Mutations in a minibinder against YabA

The target was the initiation-control protein YabA from Bacillota.

Target sequence: MGQFTQAISEIEDHLGRLLDEIKSLRQYVQYLEEENIKLKRQICAVSEADTERVQKNAAKIQKEAHENLERLYLEGFHVCHLYFGEQLDGPCLFCTAFLKKD

Starting binder sequence: SLSPREQAHEDMLIYLTAKIIRIIQELKKLRRKLFLLESEKRIERSEEKEREKERQIRETKREIRMRMRDLIEAIIVLKAQ

The predicted pose of the binder on its target:
Amino acid sequence: MGQFTQAISEIEDHLGRLLDEIKSLRQYVQYLEEENIKLKRQICAVSEADTERVQKNAAKIQKEAHENLERLYLEGFHVCHLYFGEQLDGPCLFCTAFLKKD
Amino acid sequence: SLSPREQAHEDMLIYLTAKIIRIIQELKKLRRKLFLLESEKRIERSEEKEREKERQIRETKREIRMRMRDLIEAIIVLKAQ
């Protein structure tokens, strides 16, 4: 009788210590998860700066090309897909729609 | 020296190429945003905040689909040149 009661008590003590270890492990895992997100954000911030630089350069080039096409239309040439490169015979709605769009 | 038609063709190619580059950069930005949102949702403990992350994920996926459509359209127009 007393031998079995002591064995159960010893098992309960071991389970209590295991629960304490699990709690500590959970806290450490939570800490690692937060550090992982922080590192991911730092990596994304570096990549974002590079893509923003390329975006700005492309936007400048696109604007300049659009302005050149606009000048060619004013010089009397179609820039729309239907009549591209042909001489204008008056205002063209397809050209003006293209130039207005962007 | 280039003829007016050759100048227009070159400028159209430059315009379309630059537009495609811009769309690709926006897609890279959206993919990074989606990656972070999915990572943050995975560790979110609040049901309210998790639902907000899910909403933002759906919106970002919609934006990606729209930019992919824009990209395909621009490539088709460029190929026709």
């Amino acid at each position: 009788m007393g031998q079995f009661t002591q064995a159960i008590s010893e098992i309960e003590d071991h389970l209590g210590r295991l629960l304490d270890e699990i709690k500590s492990l959970r806290q450490y895992v939570q800490y690692l998860e937060e550090e992982n997100i922080k590192l991911k954000r730092q990596i994304c911030a570096v990549s974002e700066a590079d893509t923003e630089r390329v975006q700005k350069n492309a936007a400048k080039i696109q604007k300049e090309a659009h302005e050149n096409l606009e000048r060619l239309y004013l010089e009397g040439f179609h820039v729309c897909h239907l009549y591209f490169g042909e001489q204008l015979d008056g205002p063209c709605l397809f050209c003006t729609a293209f130039l207005k769009k962007d | 020296s280039l003829s007016p038609r050759e100048q227009a063709h070159e400028d159209m190619l430059i315009y379309l190429t630059a537009k495609i580059i811009r769309i690709i950069q926006e897609l890279k930005k959206l993919r990074r945003k989606l990656f972070l949102l999915e990572s943050e949702k995975r560790i979110e403990r609040s049901e309210e905040k998790e639902r907000e992350k899910e909403r933002q994920i759906r919106e970002t996926k919609r934006e990606i689909r729209m930019r992919m459509r824009d990209l395909i359209e621009a490539i088709i127009v460029l190929k026709a040149q």

All structures and binding effects described here were computed, and none should be taken as an experimental result.

Round 1. The starting binder served as the first parent. K29→T shortened a lysine in its first helix that had rested against target E48. Grafting this mutation onto the parent loosened its predicted grip on the target sharply. The variant could not be placed reliably on YabA and was set aside. Threonine may have lacked the reach and positive charge that suited lysine to an acidic neighbour.

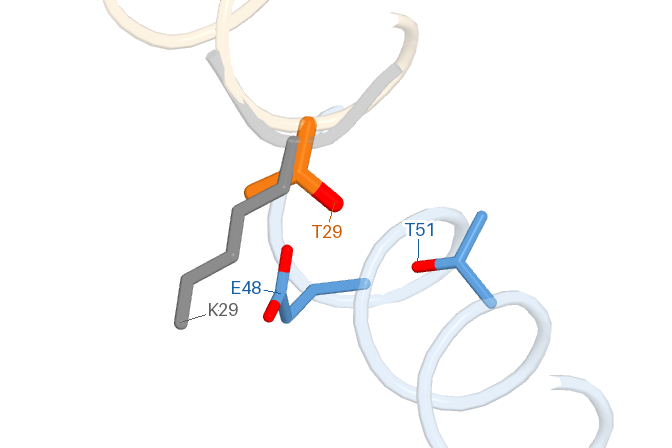
K29→T laid onto the parent's pose near target E48 and T51, with the old side chain in gray, the new one in orange and target residues in blue. Each close-up shows one of several predicted models, with close polar atoms joined by dashes; the text follows the consensus of the predictions, so the two can differ.

Round 2. I43→Y changed a residue near the end of the first helix that had touched target E33 and I37. Predicted binding strength for the variant was far lower than for the parent. No trustworthy pose emerged, but the long tyrosine ring was perhaps too bulky for a spot where two isoleucines had met. The binder kept I43.

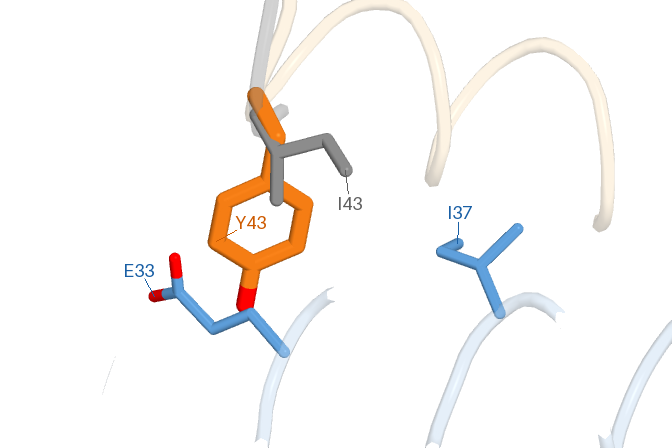
Binder mutation I43→Y overlaid on the parent's pose, with target E33 and I37.

Round 3. Y15→N replaced a first-helix tyrosine that had lain against target Q62, H66 and F98. Compared with the parent, it produced much looser modelled binding and was dropped. The bound arrangement was uncertain. A small polar amide probably could not replace the broad surface that tyrosine had offered to the target's histidine and phenylalanine rings.

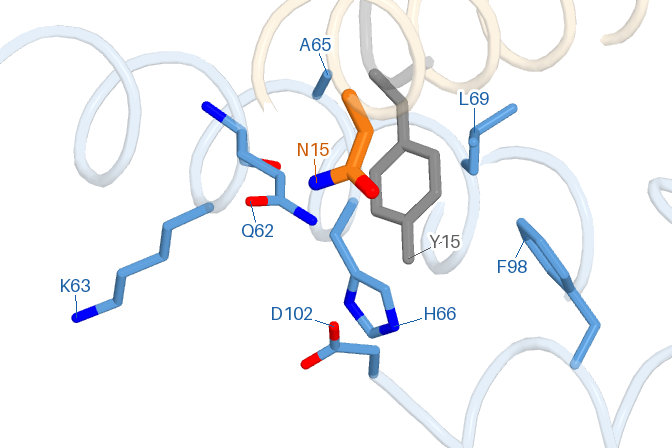
Y15→N on the parent's pose, among target residues including Q62, H66 and F98.

Round 4. V77→P fell late in the binder's second helix, where valine had contacted target H81. The binder with this mutation was predicted to be a far weaker hit than the parent, and valine stayed. No dependable complex was obtained. Proline lacks the backbone NH needed for helical hydrogen bonding, so it may have distorted the helix.

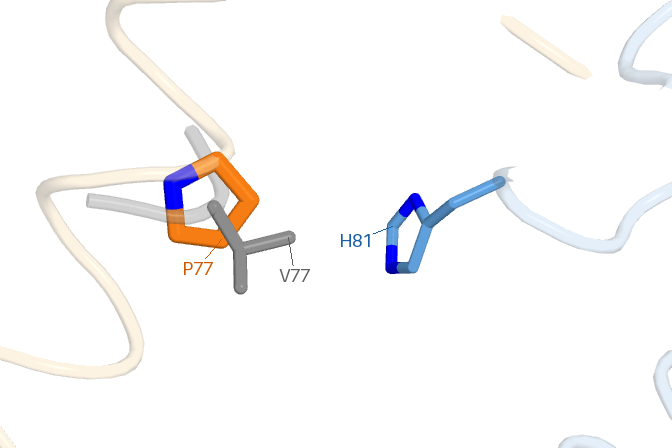
V77→P superimposed on the parent's pose beside target H81.

Round 5. A8→G, R22→Y and E40→P were made together in the first helix. A8 had touched target F84, and E40 had formed a salt bridge with target R41. R22 had run along target Q55, A58 and A59 and hydrogen-bonded to Q62. The trio appeared to leave computed affinity far lower than the parent's, with no reliable pose, and was discarded. Glycine and proline both tend to destabilize helices, and tyrosine differs greatly from arginine in shape, but their effects could not be separated.

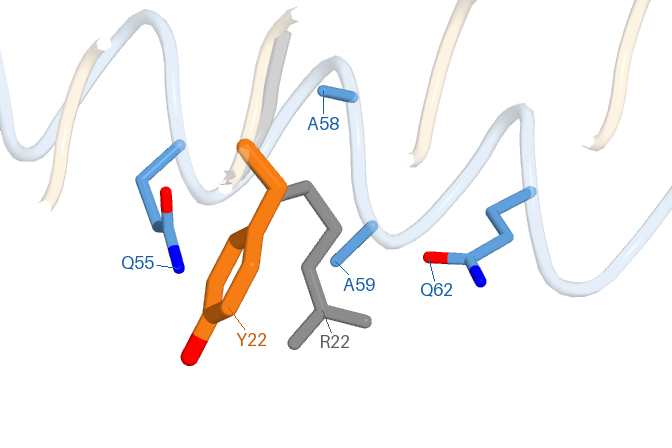
R22→Y laid onto the parent's pose, with target Q55, A58, A59 and Q62.

Round 6. R32→F replaced a first-helix arginine that had lain across target C44, S47 and E48, with a salt bridge to E48 and a hydrogen bond to T51. Grafting it onto the parent improved the predicted grip, and this variant became the parent. F32 touched only target C44 and S47. Binder K29 gained contact with target T51, while binder L36 lost target K40 and C44. The ring may have suited the fairly nonpolar cysteine surface, though the contacts did not clearly explain the gain.

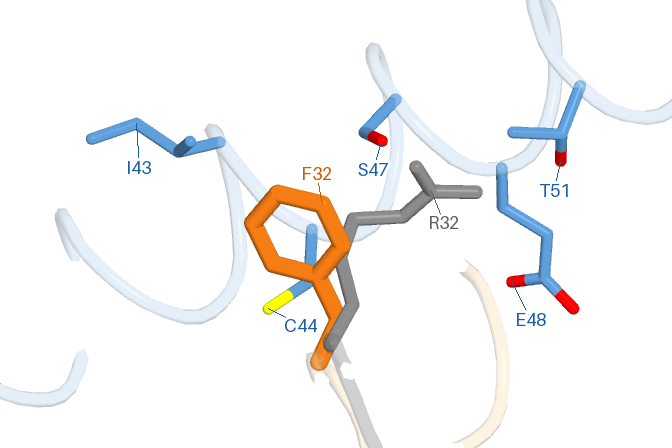
R32→F with target I43, C44, S47, E48 and T51.

Round 7. Q25→T altered the middle of the first helix, where glutamine had met target V54 and Q55. Modelled binding strength seemed about level with the parent, which was retained. T25 touched target T51 and Q55, so trading one neighbour for another apparently cost little.

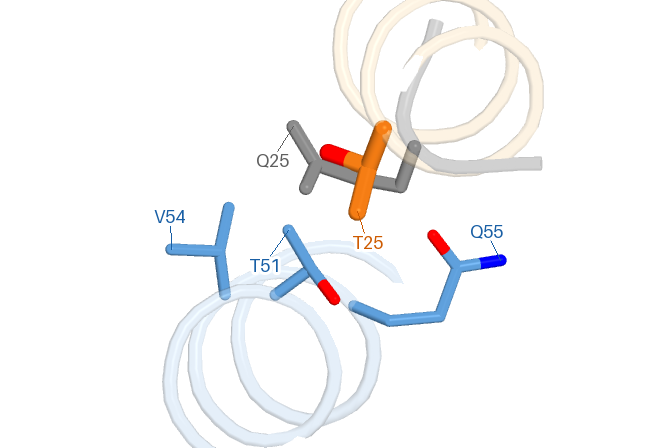
Q25→T with target T51, V54 and Q55.

Round 8. L36→E put an acid in place of a first-helix leucine that had leaned on target R41. Set against the parent, it produced far looser predicted binding and was not kept. The variant had no well-defined position on the target. Although glutamate can pair with arginine, this site probably called for a nonpolar group against the arginine's hydrocarbon stem.

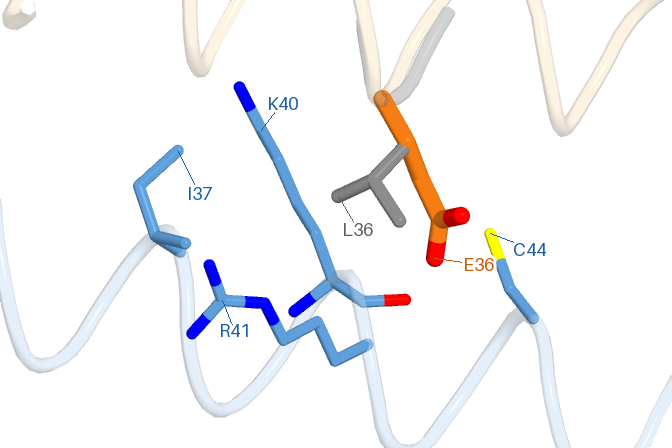
L36→E overlaid on the parent's pose, with target I37, K40, R41 and C44.

Round 9. R5→V, H9→D and E40→W changed both ends of the first helix. R5 had hydrogen-bonded to the backbone of target F84 and touched G85, H9 had rested on target F84, and E40 had met target I37 and paired with R41. The binder with all three was a much weaker predicted hit than the parent and went no further. Its placement was unresolved. An acid beside the target's phenylalanine or the removal of the salt bridge could have contributed, but neither was isolated here.

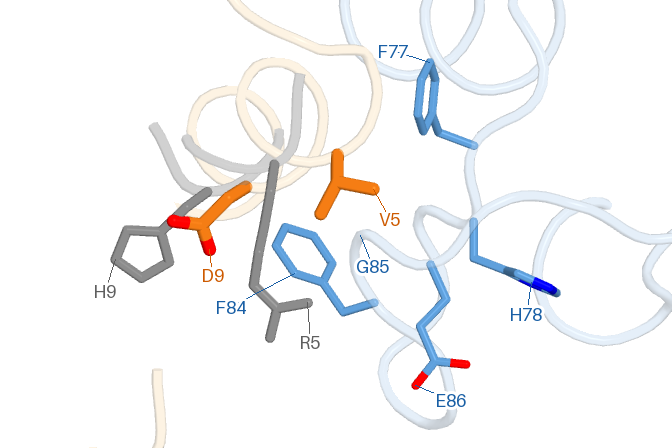
R5→V and H9→D on the parent's pose, with target F77, H78, F84, G85 and E86.

Round 10. P4→I replaced the proline at the start of the first helix, which had contacted target F77. It seemed to leave predicted affinity about where it was, so the parent stood. I4 only grazed target L72, and binder K28 lost contact with target T51. The proline's contact was presumably a minor one.

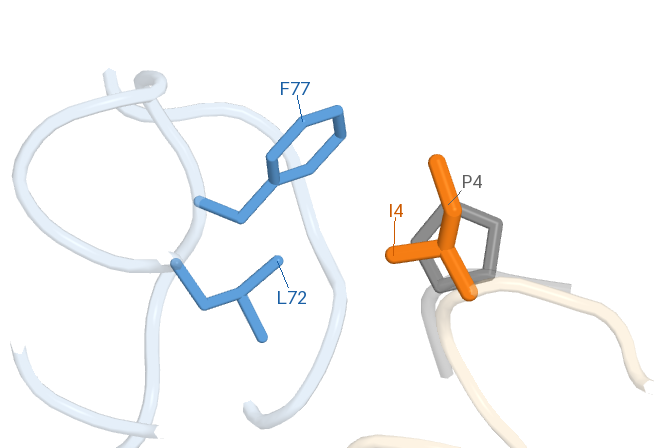
P4→I with target L72 and F77.

Round 11. K29→N changed a lysine that, in this parent, had touched target T51 and formed a salt bridge with E52. Grafting it onto the parent loosened the modelled grip, and lysine was retained. N29 stayed against target T51 and hydrogen-bonded to it, but the bridge was gone, although binder K28 gained one with target D50. Together with round 1, this suggested that a long, positive side chain suited this acidic stretch better than a short, neutral one.

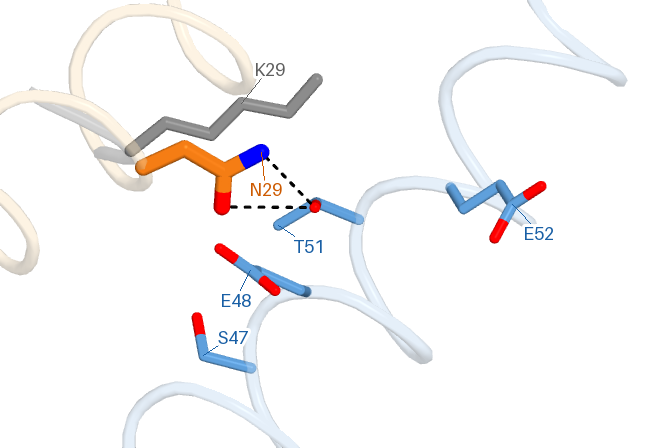
K29→N with target S47, E48, T51 and E52.

Round 12. D11→Q lengthened and neutralized a first-helix residue that had hydrogen-bonded to target N68 and nestled against N68 and L69. Predicted binding strength was far higher than for the parent, and the variant, carrying Q11 and F32, took its place. Q11 made the same contacts, so these did not account for the gain. Glutamine's greater helix preference, or the lower cost of partly burying an uncharged group, may have been responsible.

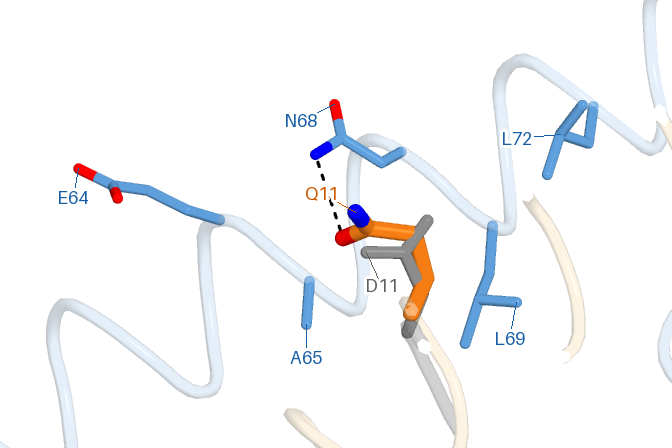
D11→Q with target E64, A65, N68, L69 and L72.

Round 13. Q7→M, F32→L and L36→G were combined in the first helix. Q7 had touched target L72, F32 target C44 and S47, and L36 target R41. Compared with the parent, they produced much looser computed binding and were rejected. M7 still met target L72, but L32 merely brushed its partners, G36 had no stable contact, and binder E40 lost target I37. Reduced side-chain bulk at 32 and 36 was a plausible cause, perhaps compounded by glycine's flexibility, though no single mutation could be blamed.

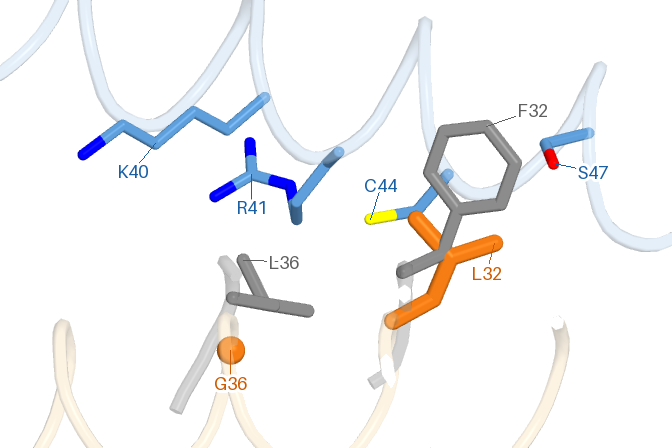
F32→L and L36→G with target K40, R41, C44 and S47.

Round 14. E40→P, this time alone, replaced the glutamate that had touched target I37 and formed a salt bridge with R41. The resulting binder was a weaker predicted hit than the parent, so E40 remained. P40 scarcely reached target I37. Binder L36 lost target R41, binder S39 lost its hydrogen bond to target K40, and binder R42 no longer sat near that lysine's like charge. Besides removing the bridge, proline probably disturbed the neighbouring helical turns.

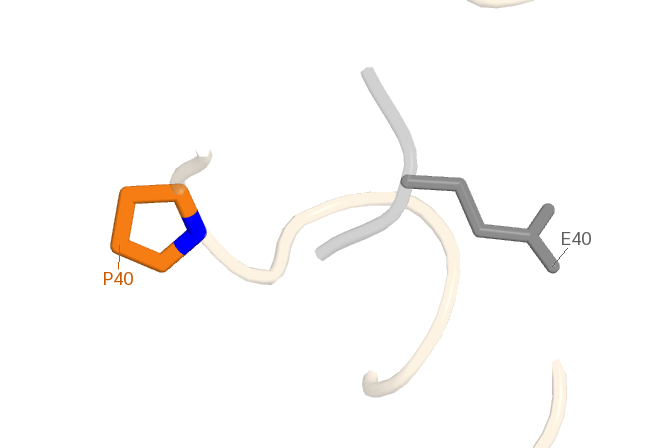
E40→P with the parent laid onto the variant's pose and no target residue near enough to be drawn.

Round 15. R45→S shortened a residue in the loop after the first helix, where arginine had contacted target Q30. Expected affinity appeared to stay roughly where it was, and the parent was unchanged. S45 made no lasting contact, while binder R5 gained packing against target F84. The loop contact likely contributed little.

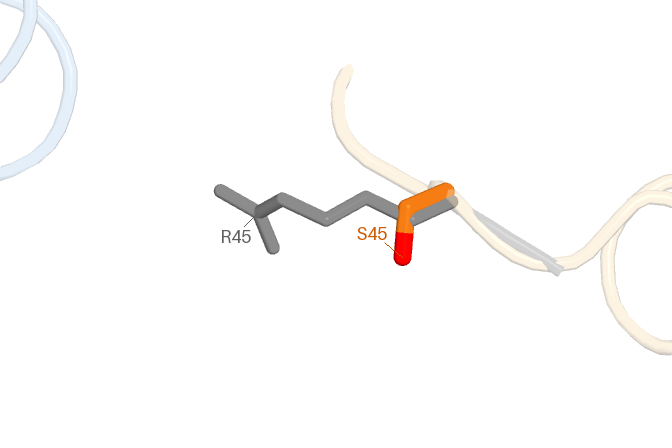
R45→S with the parent overlaid on the variant's pose and no target residue within drawing range.

Round 16. L27→I and F32→R in the first helix were combined with V77→E in the second. Only F32 had held steady contacts in the parent, with target C44 and S47. Grafting the three onto the parent improved its predicted grip, and they were carried forward with Q11. R32 kept those contacts and regained its packing and salt bridge with target E48 and its hydrogen bond to T51. Neither I27 nor E77 engaged the target steadily, but binder M12, F35 and L36 gained contacts with target L69, C44 and K40, respectively. Since phenylalanine had beaten arginine in round 6, the restored arginine could not simply take the credit. Its value may have depended on the rest of the sequence, or the other two mutations may have acted through the binder's fold.

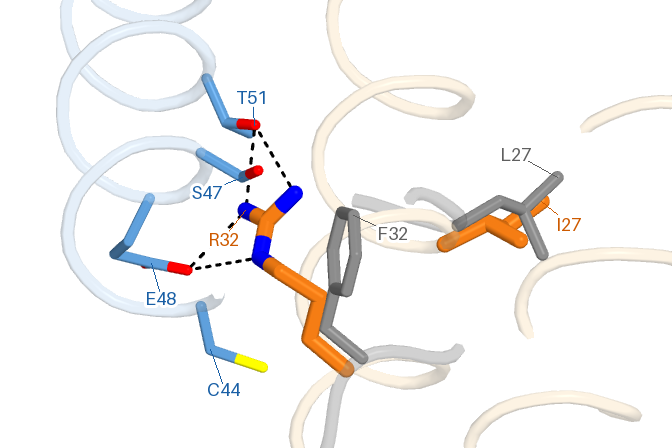
F32→R and L27→I with target C44, S47, E48 and T51.

Round 17. A18→P replaced an alanine well inside the first helix that had sat against target I61 and Q62. Computed binding strength was far lower than for the parent, and alanine was kept. No credible bound structure was found. Proline probably kinked the helix where it had lain close along the target.

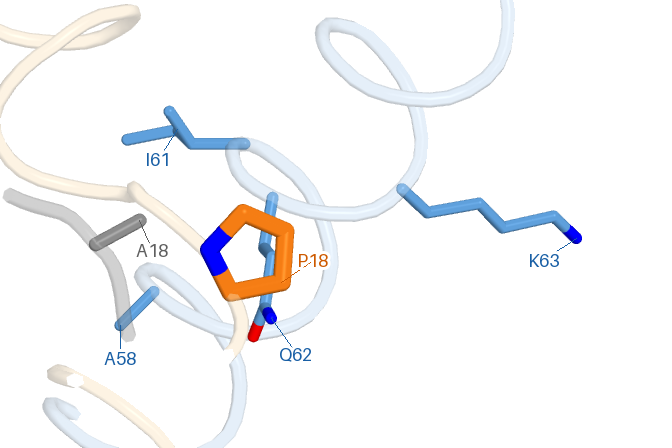
A18→P laid onto the parent's pose, with target A58, I61, Q62 and K63.

Round 18. R45→E reversed the charge of the loop arginine, which in this parent had touched target Q30 and formed a salt bridge with E34. It produced roughly equivalent predicted binding and was not adopted. E45 lost the bridge and only skimmed target Q30. As with serine in round 15, the position seemed to matter little, perhaps because water competes well for charged groups at the edge of an interface.

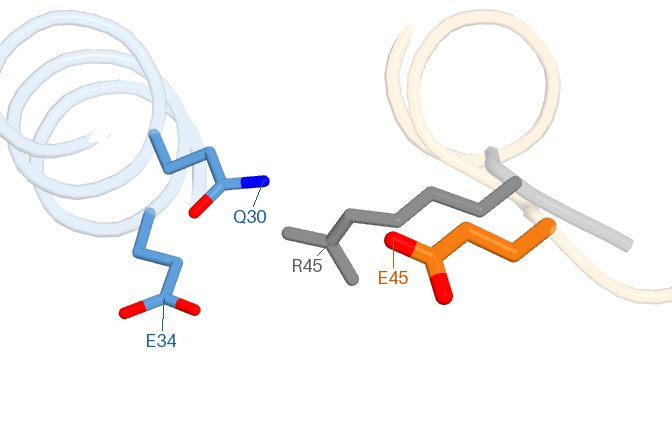
R45→E with target Q30 and E34.

Round 19. R5→M replaced the arginine early in the first helix that had hydrogen-bonded to the backbone of target F84 and touched G85. The binder with this mutation was predicted to be a hit comparable to the parent, which stayed. M5 preserved the contact with target G85 without the hydrogen bond, suggesting that a long, flexible side chain was enough.

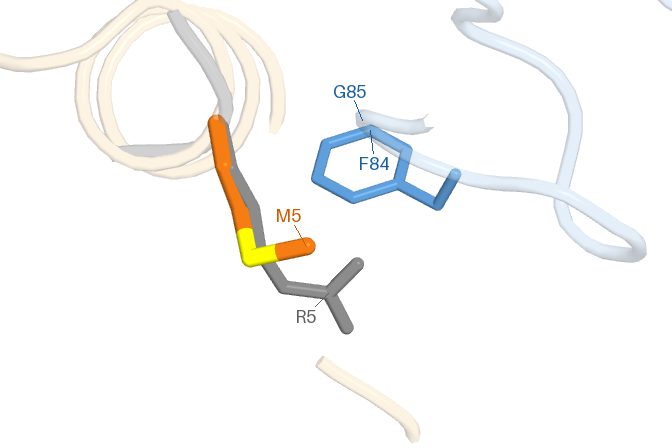
R5→M with target F84 and G85.

The best design overall was the variant from round 16. It differed from the start by D11→Q, L27→I and V77→E, position 32 having returned to arginine. Its predicted binding was far stronger than that of the starting binder, and its interface was modelled with confidence.

Final binder sequence: SLSPREQAHEQMLIYLTAKIIRIIQEIKKLRRKLFLLESEKRIERSEEKEREKERQIRETKREIRMRMRDLIEAIIELKAQ

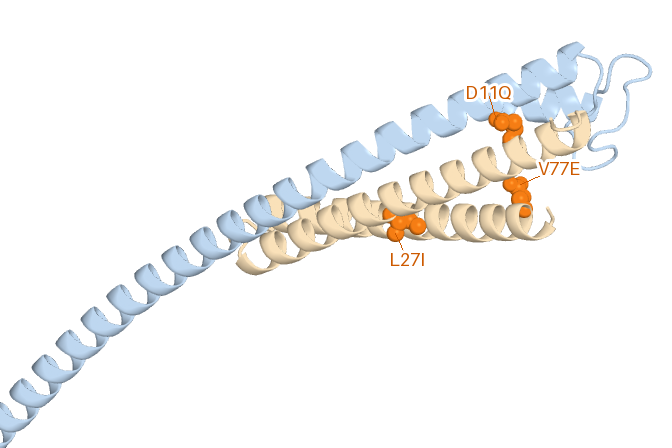
The whole final complex, with the target in pale blue, the binder in pale orange and the side chains that differ from the start as orange spheres.

Against YabA, the predictions favored a long, unbroken first helix carrying nearly the whole interface. Near its start they preferred neutral glutamine to aspartate at position 11, facing target N68 and L69, and this was the largest gain from any single mutation. They also preferred aromatic Y15 to asparagine against target H66 and F98. Binder A8, H9 and M12 gathered around target F84, while A18 and R22 lay along the target helix near Q62, although most of these were never varied alone.

Farther along, the predictions favored a long, positive K29 near target E48 and E52, a nonpolar L36 against target R41, and aliphatic I43 over tyrosine beside target I37. Binder E40 supplied an acidic partner for target R41, though its charge was never tested apart from proline or other mutations. Position 32 accommodated a large side chain, either arginine or phenylalanine, over target C44 and S47. Binder positions 4, 5, 25 and 45 tolerated the single mutations tried and looked the freest to vary. The changes to avoid, by these predictions, were proline in the body of either helix or late in it, short polar residues at 15 and 29, and glutamate or probably glycine at 36.